User: The target is a DUF1488 domain-containing protein from Ancylobacter.

Target sequence: MTLHHSAKPPEDINDRKAIRFFFRGDEDIVECLVGWDALERLENSPLDSRADRMARFEQHRLLIEAAALRKMEKASTDERPLTLDAQDVLEGPVA

Starting antibody Fv, numbered sequentially along each chain: VH: QVQLVQSGAEVKKPGSSVKVSCKASGGTLSNSAIHWVRQAPGQGLEWIGRIQADDGETDYNQKFKGRATITADKSTSTAYMELSSLRSEDTAVYYCARLSRSRTSSGYYWGQGTLVTVSS VL: QIQLTQSPSSLSASVGDRVTITCSASSSILAVYWYQQKPGKAPKAWIYYTSNLESGVPSRFSGSGSGTDYTLTISSLQPEDFATYYCQQAKGPTLTFGGGTKVEIK

Here is the predicted structure of the unmutated complex.
């Protein structure tokens, strides 16, 4: 039951120009960063405030987590936190 | 619709300071970033800086760091830009701007501008 | 820091002409905004996020582009379209503006 207590809320981090979130992997909770540019790209529309970035993150959280899983499964990086950019969130079955 | 209404024109001497206000009319500054931009006569647009109205976090164009101070008062829905140590090349129209907040997004909208004239 | 270069800096055209204005970024960006400015007036939001027309903007205007290269096109220039057009981008907290393109009567 420790997974219920280990999740931290998402946080918008100005230094990193990204939202930090935690996502459940196979055996671990993975620390992730989704870049502000990725959030803009998800709707092809602008973001300029913390509140609007957080709202868009929550609105698309499942899609962002799916992108994190795809990047992790490629085994192309051991980077932590796992960083998602605009390219990462656009990878999907439709071009 | 929310409008950005700025304070009136000012004439200043070199070495003095100016403080321009920008009030959100018909709405609030909550959940917004307010940008300040200037335009010298016959010239292009130059970004000065911005403030996150909710927590007061600011970022400045390096050119103006040390001379520009951007603040916001959420209770009056008003942002301010103060420029110190004025010189003649600071003569410009000063604008505030913000991104439209909406589920149907639109671009930035601007205040009417404030002419600041610096002359000796 | 991103720089935006607009081309041309000015142009002369006749009513009915097709006009194309370019905005080139020094490195890849997500989108640009376009403004129309008439003498003595504040810049007016015209196109947001590359291709979306602001309310009230005539359909003869269009925007396109990606990466480093963006365009504003007027398919058939009208008398009220003579103005200066600026492109802008936003990256993090910073706004960056192009130098402007003045569209004049031929």
């Amino acid at each position: 039951m420790t997974l219920h207590h280990s999740a931290k809320p998402p946080e918008d981090i100005n230094d990193r120009k990204a939202i930090r979130f935690f996502f459940r992997g196979d055996e671990d909770i993975v620390e992730c960063l989704v870049g502000w540019d990725a959030l803009e790209r998800l709707e092809n529309s602008p973001l300029d405030s913390r509140a609007d970035r957080m709202a868009r993150f929550e609105q698309h959280r499942l899609l962002i987590e799916a992108a994190a899983l795809r990047k992790m499964e490629k085994a192309s990086t051991d980077e932590r936190p796992l960083t998602l950019d605009a390219q990462d969130v656009l990878e999907g079955p439709v071009a | 619709q929310v409008q950005l209404v700025q304070s009136g024109a000012e004439v200043k001497k070199p070495g003095s300071s100016v403080k321009v206000s920008c009030k959100a009319s018909g709405g609030t500054l909550s959940n917004s970033a307010i940008h300040w931009v200037r335009q010298a006569p016959g010239q292009g647009l130059e970004w000065i800086g911005r403030i996150q109205a909710d927590d007061g976090e600011t970022d400045y164009n390096q050119k103006f760091k040390g001379r520009a101070t951007i603040t916001a008062d959420k209770s009056t829905s008003t942002a301010y830009m103060e420029l110190s140590s004025l010189r003649s090349e600071d003569t410009a129209v000063y604008y505030c701007a913000r991104l439209s907040r909406s589920r149907t997004s639109s671009g930035y909208y601007w205040g009417q501008g404030t002419l600041v004239t610096v002359s000796s | 820091q991103i720089q935006l270069t607009q081309s041309p800096s000015s142009l002369s055209a006749s009513v009915g002409d097709r006009v194309t204005i370019t905005c080139s970024a020094s490195s890849s960006i997500l989108a640009v905004y376009w403004y129309q400015q008439k003498p003595g007036k504040a810049p007016k939001a015209w196109i947001y996020y590359t291709s979306n027309l602001e309310s009230g903007v005539p359909s003869r205007f269009s925007g396109s582009g990606s990466g480093t290269d963006y365009t504003l096109t007027i398919s058939s220039l009208q008398p009220e379209d003579f103005a200066t057009y600026y492109c802008q981008q936003a990256k993090g907290p910073t706004l960056t503006f192009g130098g402007g393109t003045k569209v004049e009567i031929k």

Every structure and every effect on binding here comes from computation, not from measurement.

Briefly, for the first trial: VH E57G and binding?

Reply: It is predicted to impair it. In CDR-H2, VH E57 forms a salt bridge with target R50 and lies against target N14, to which it also hydrogen-bonds. Glycine has no side chain to do any of this, which probably explains the loss, although the variant cannot be reliably placed on the target. The starting design remains the parent sequence.

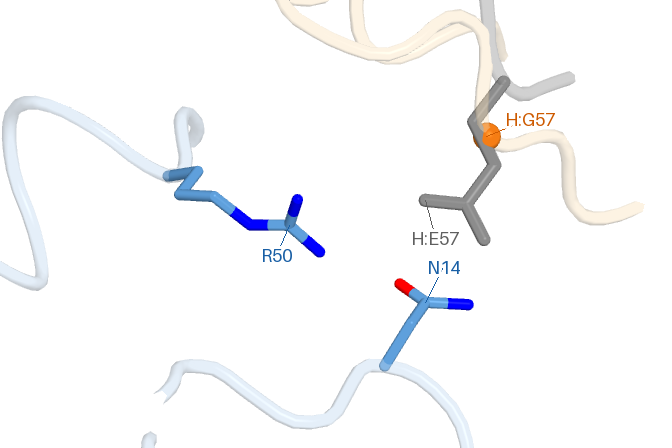
VH E57G is shown with the old side chain in gray, the new residue in orange, and target N14 and R50 in blue. Only one of the repeated predictions is pictured each time, with dashes for its possible hydrogen bonds; the text counts only contacts that most of the models share.

User: Is the VH Q52L variant predicted to be the better binder here?

Reply: No, predicted worse. VH Q52, also in CDR-H2, hydrogen-bonds to the backbone of target D48. Leucine's hydrocarbon side chain cannot make that bond and may suit this polar spot poorly, but the variant's binding geometry is uncertain.

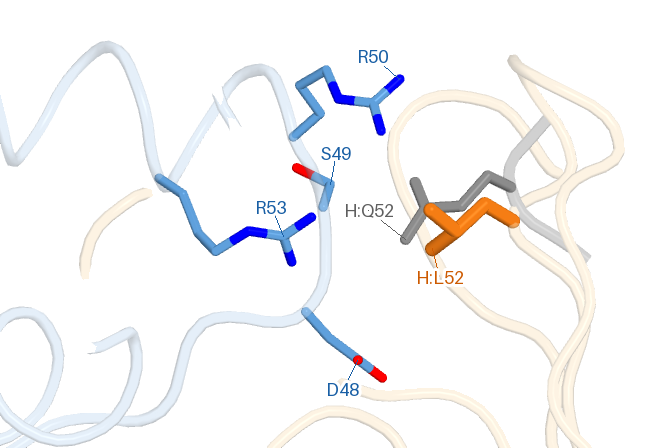
VH Q52L is shown with target D48, S49, R50 and R53.

User: What's VL Y49H likely to do to binding?

Reply: Likely diminish it, and by a large predicted margin. VL Y49 in CDR-L2 hydrogen-bonds to target E40 and rests against target E40, N44, S45 and P46. Histidine is shorter and may fit that surface badly, but there is no trustworthy model of the variant complex to show how.

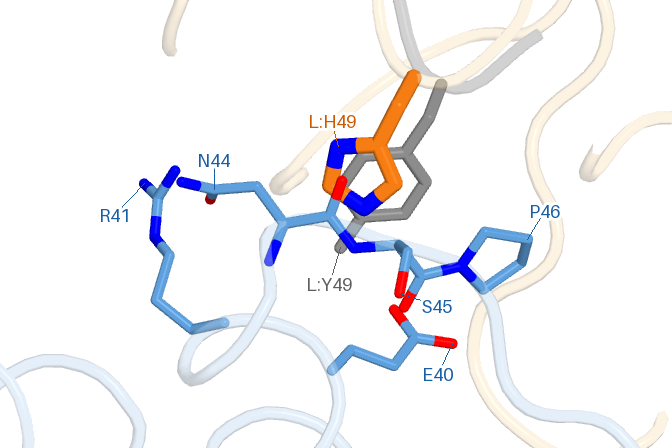
VL Y49H is overlaid on the parent's pose, with target E40, R41, N44, S45 and P46.

User: Briefly: VH Q52E and binding?

Reply: It improves predicted binding. Where glutamine bonds to the backbone of target D48, VH E52 sits against target S49, hydrogen-bonds to the backbone of target R50 and forms a salt bridge with target R53. A negative charge on a similarly sized side chain plausibly suits this basic patch.

Elsewhere, VH D59 gains a salt bridge with target K17, VL L30 meets target A86 and VL P93 meets target W36, while VL Y49 loses contact with target P46. VH Q52E joins the parent sequence.

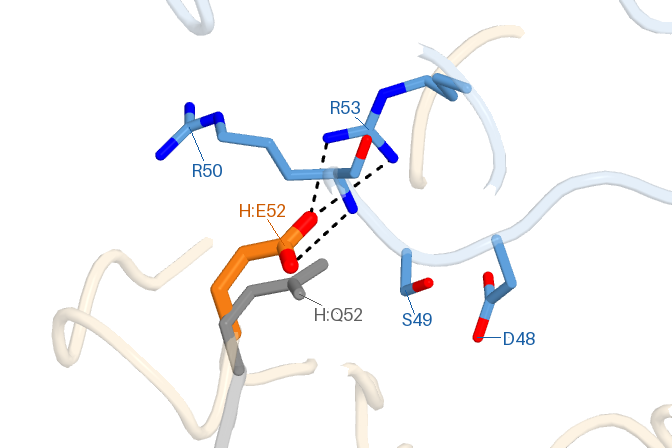
VH Q52E appears with target D48, S49, R50 and R53.

User: Is the VL Y49Q variant predicted to be the better binder here?

Reply: No, predicted comparable, so tyrosine stays. In this parent, VL Y49 lies against target N44 and S45, whereas glutamine only grazes target S45 and P46. VL L30 trades target A86 for R41, VH L99 loses target L47, and VH E57 loses its salt bridge with target R50. These contacts do not explain why glutamine is tolerated when histidine, in the earlier parent, fares so badly.

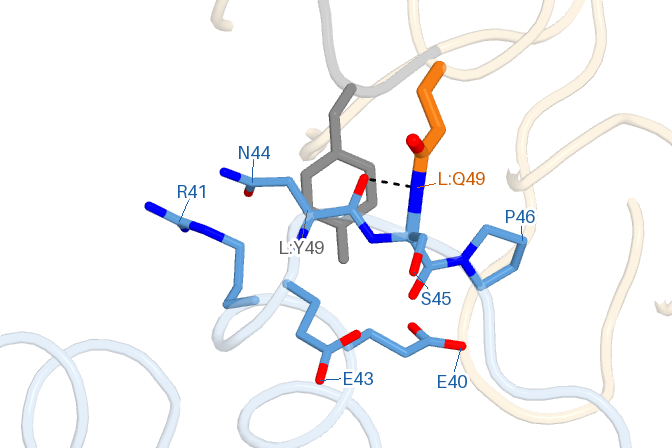
VL Y49Q is shown with target E40, R41, E43, N44, S45 and P46.

User: What's VH E57D likely to do to binding?

Reply: Likely enhance it, according to the prediction. Like glutamate, aspartate touches target N14 and forms a salt bridge with target R50. Meanwhile VL L30 shifts from target A86 to R41, and VL K91 reaches target D37. The shorter acid may hold the same pairing with less flexibility to give up, though the local contacts show no clear cause. The parent sequence now carries VH Q52E + VH E57D.

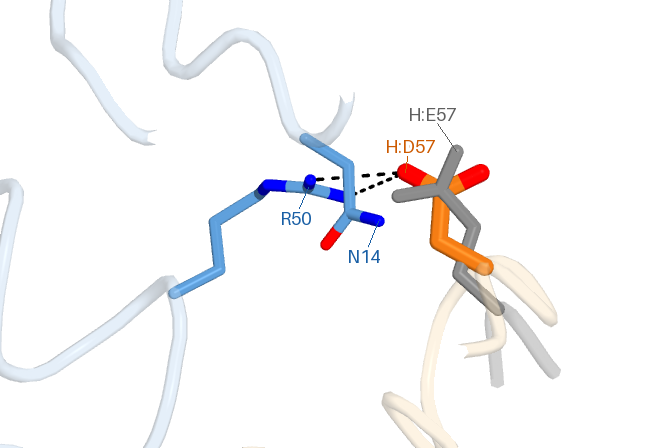
VH E57D appears with target N14 and R50.

User: Briefly: VH R101Y and binding?

Reply: It is expected to impair it. VH R101 in CDR-H3 forms a salt bridge with target D52. Tyrosine still lies against that aspartate but is neutral, suggesting that contact alone cannot stand in for charge pairing.

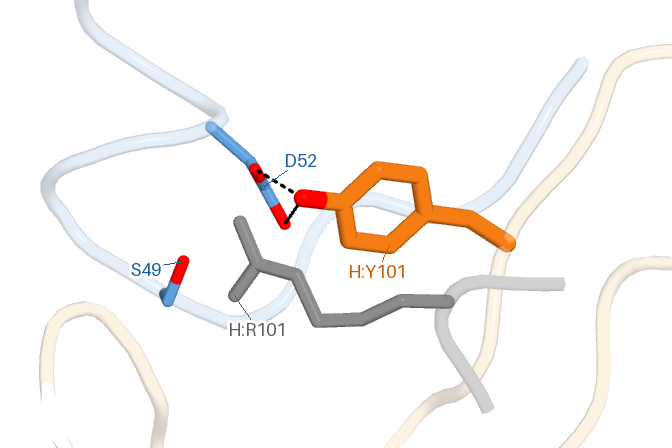
VH R101Y is shown with target S49 and D52.

User: Is the VH S106F variant predicted to be the better binder here?

Reply: No, predicted comparable. VH S106 in CDR-H3 just brushes target P46, and phenylalanine makes fuller contact, as aromatic rings often do with proline. However, VL K91 no longer rests against target D37. The changes may offset each other, and the replacement is not kept.

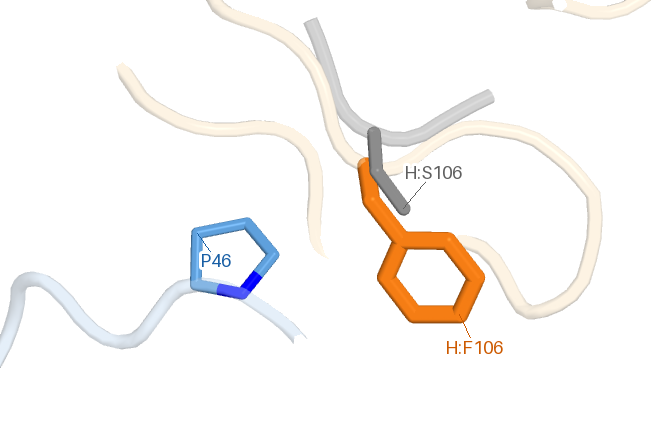
VH S106F appears with target P46.

User: What's VH R101L likely to do to binding?

Reply: The prediction is that it diminishes it. Leucine gives up the salt bridge with target D52 and hardly reaches that residue. The VL G92 backbone gains a hydrogen bond to target E40, but contact is lost between VH L99 and target P46, VL Y49 and target N44, and VL K91 and target D37. Together with the tyrosine trial, this points to a preference for positive charge at VH position 101.

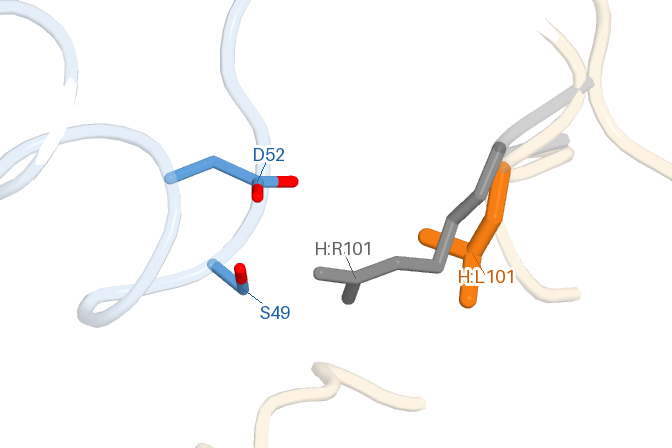
VH R101L is shown with target S49 and D52.

User: Briefly: VH Y108M and binding?

Reply: It impairs modelled binding. VH Y108 in CDR-H3 lies against target D48 and hydrogen-bonds to it. Methionine, flexible and lacking a hydroxyl, finds no lasting contact with the target. VL L30 also moves from target R41 to D37, but the lost grip on target D48 seems the likelier cause.

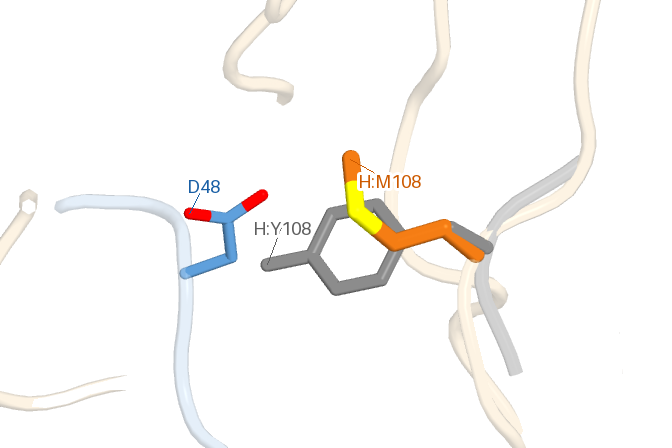
VH Y108M appears with target D48.

User: Is the VH Y108K variant predicted to be the better binder here?

Reply: No, predicted worse. Lysine could in principle pair with target D48, yet it holds on to nothing on the target. Packing is also lost between VH H35 and target D48, VH L99 and target P46, and VL K91 and target D37. Tyrosine's rigid ring probably positions its hydrogen bond in a way that neither flexible replacement can match.

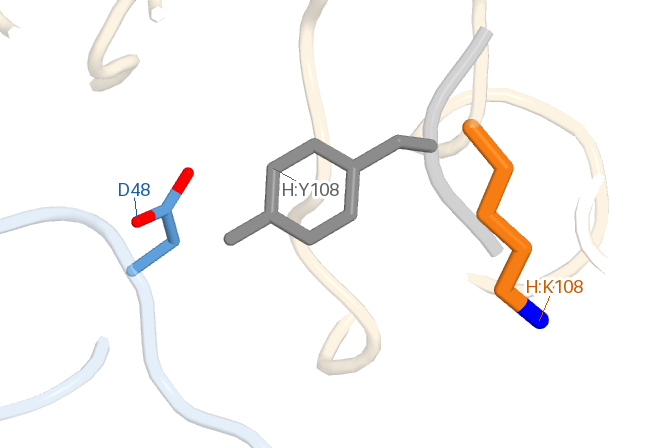
VH Y108K is shown with target D48.

User: What's VH E52H likely to do to binding?

Reply: Likely diminish it, with a large computed drop. VH E52 nestles against target S49 and R50, bonds to the latter's backbone and pairs with target R53. Histidine removes the negative charge and brings a ring that may not fit there. This is only an inference, since the variant's placement is unreliable.

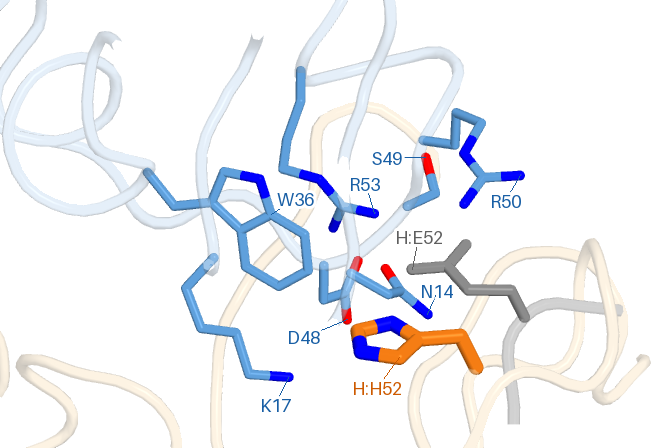
VH E52H appears with target N14, K17, W36, D48, S49, R50 and R53.

User: Briefly: VL P93G and binding?

Reply: It greatly improves predicted binding. VL P93 in CDR-L3 rests against target K17, while glycine only skims target W36. New packing appears between VH A33 and target S49, VH D57 and target R50, and VL L30 and target D37. Target N14 loses its contact with VH D57 and its hydrogen bond with VH D59.

Glycine's own contact cannot explain the gain. Removing proline's backbone constraint may let the loop relax and the whole Fv settle differently. VL P93G joins the parent sequence.

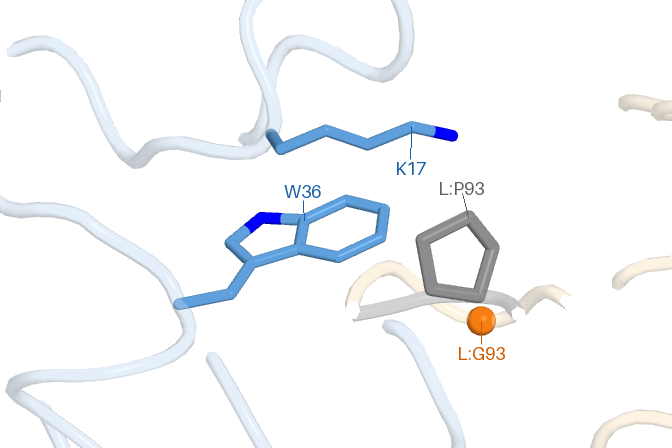
VL P93G is shown with target K17 and W36.

User: Is the VH D55W variant predicted to be the better binder here?

Reply: No, predicted worse. VH D55 in CDR-H2 forms a salt bridge with target R50, whereas tryptophan simply lies against it. Packing is lost between VH N31 and target A51, and between VH A33 and target D48 and S49. In return, target D48 gains a backbone-to-backbone hydrogen bond with VH A33 and a salt bridge with VH R50, and VH D57 regains target N14. These gains apparently fail to make up for the lost charge and disturbed packing.

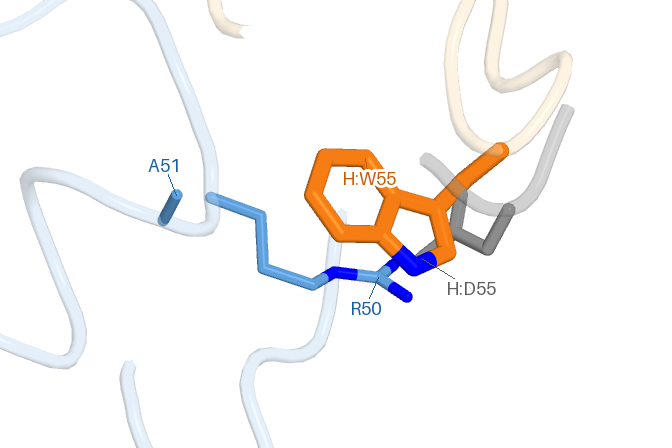
VH D55W appears with target R50 and A51.

User: What's VL G92D likely to do to binding?

Reply: Likely nothing, as predicted binding is about the same. In CDR-L3, the VL G92 backbone hydrogen-bonds to target K17. Aspartate instead lies against that lysine, but also near the like charge of target D37, which loses its salt bridge with VL K91. New packing of VH D55 against target R50 and a hydrogen bond from the VH T58 backbone to target N14 may compensate. Glycine stays.

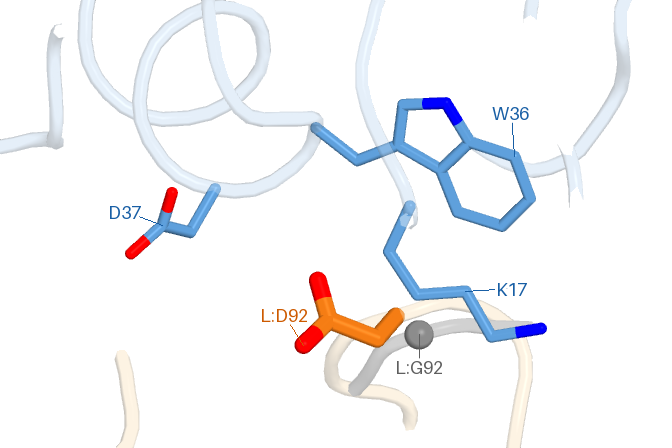
VL G92D is shown with target K17, W36 and D37.

User: Which design is best overall, and what does this target want from a binder?

Reply: The best is VH Q52E + VH E57D + VL P93G, predicted to bind far better than the start, with a confidently modelled interface.

Its sequence: VH: QVQLVQSGAEVKKPGSSVKVSCKASGGTLSNSAIHWVRQAPGQGLEWIGRIEADDGDTDYNQKFKGRATITADKSTSTAYMELSSLRSEDTAVYYCARLSRSRTSSGYYWGQGTLVTVSS VL: QIQLTQSPSSLSASVGDRVTITCSASSSILAVYWYQQKPGKAPKAWIYYTSNLESGVPSRFSGSGSGTDYTLTISSLQPEDFATYYCQQAKGGTLTFGGGTKVEIK

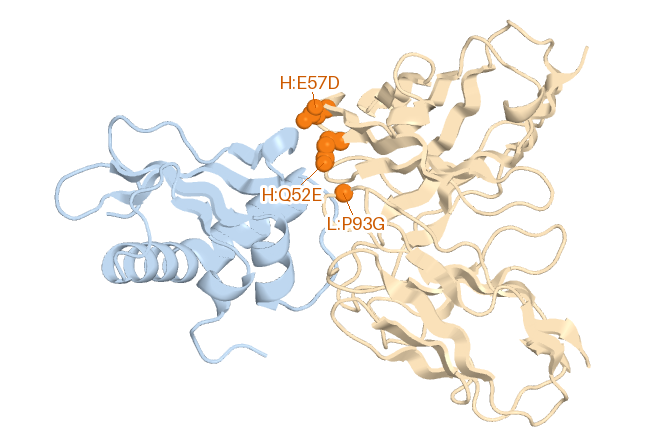
The whole final complex is shown with the target in pale blue, the binder in pale orange and the side chains that differ from the start as orange spheres.

The predictions favor a binder that grips the target's loop from N44 to S49 and matches the charges around it. Target D48 takes hydrogen bonds from VH H35 and VH Y108, with VH A33 and VH L99 alongside. VH L99, VL Y33 and VL Y49 cover target P46.

For the basic patch, they favor an acidic CDR-H2: glutamate at VH 52 for target R53, and aspartates at VH 55 and VH 57 for target R50. Arginine at VH 101 suits target D52. VH D59 with target K17 and VL K91 with target D37 extend this pattern, though neither position is varied. At VL 93, glycine is strongly preferred to proline.

The predictions argue against removing those tested charges, replacing VH Y108 with methionine or lysine, and especially placing histidine at VH 52 or VL 49. Glutamine at VL 49, phenylalanine at VH 106 and aspartate at VL 92 are tolerated but bring no predicted gain.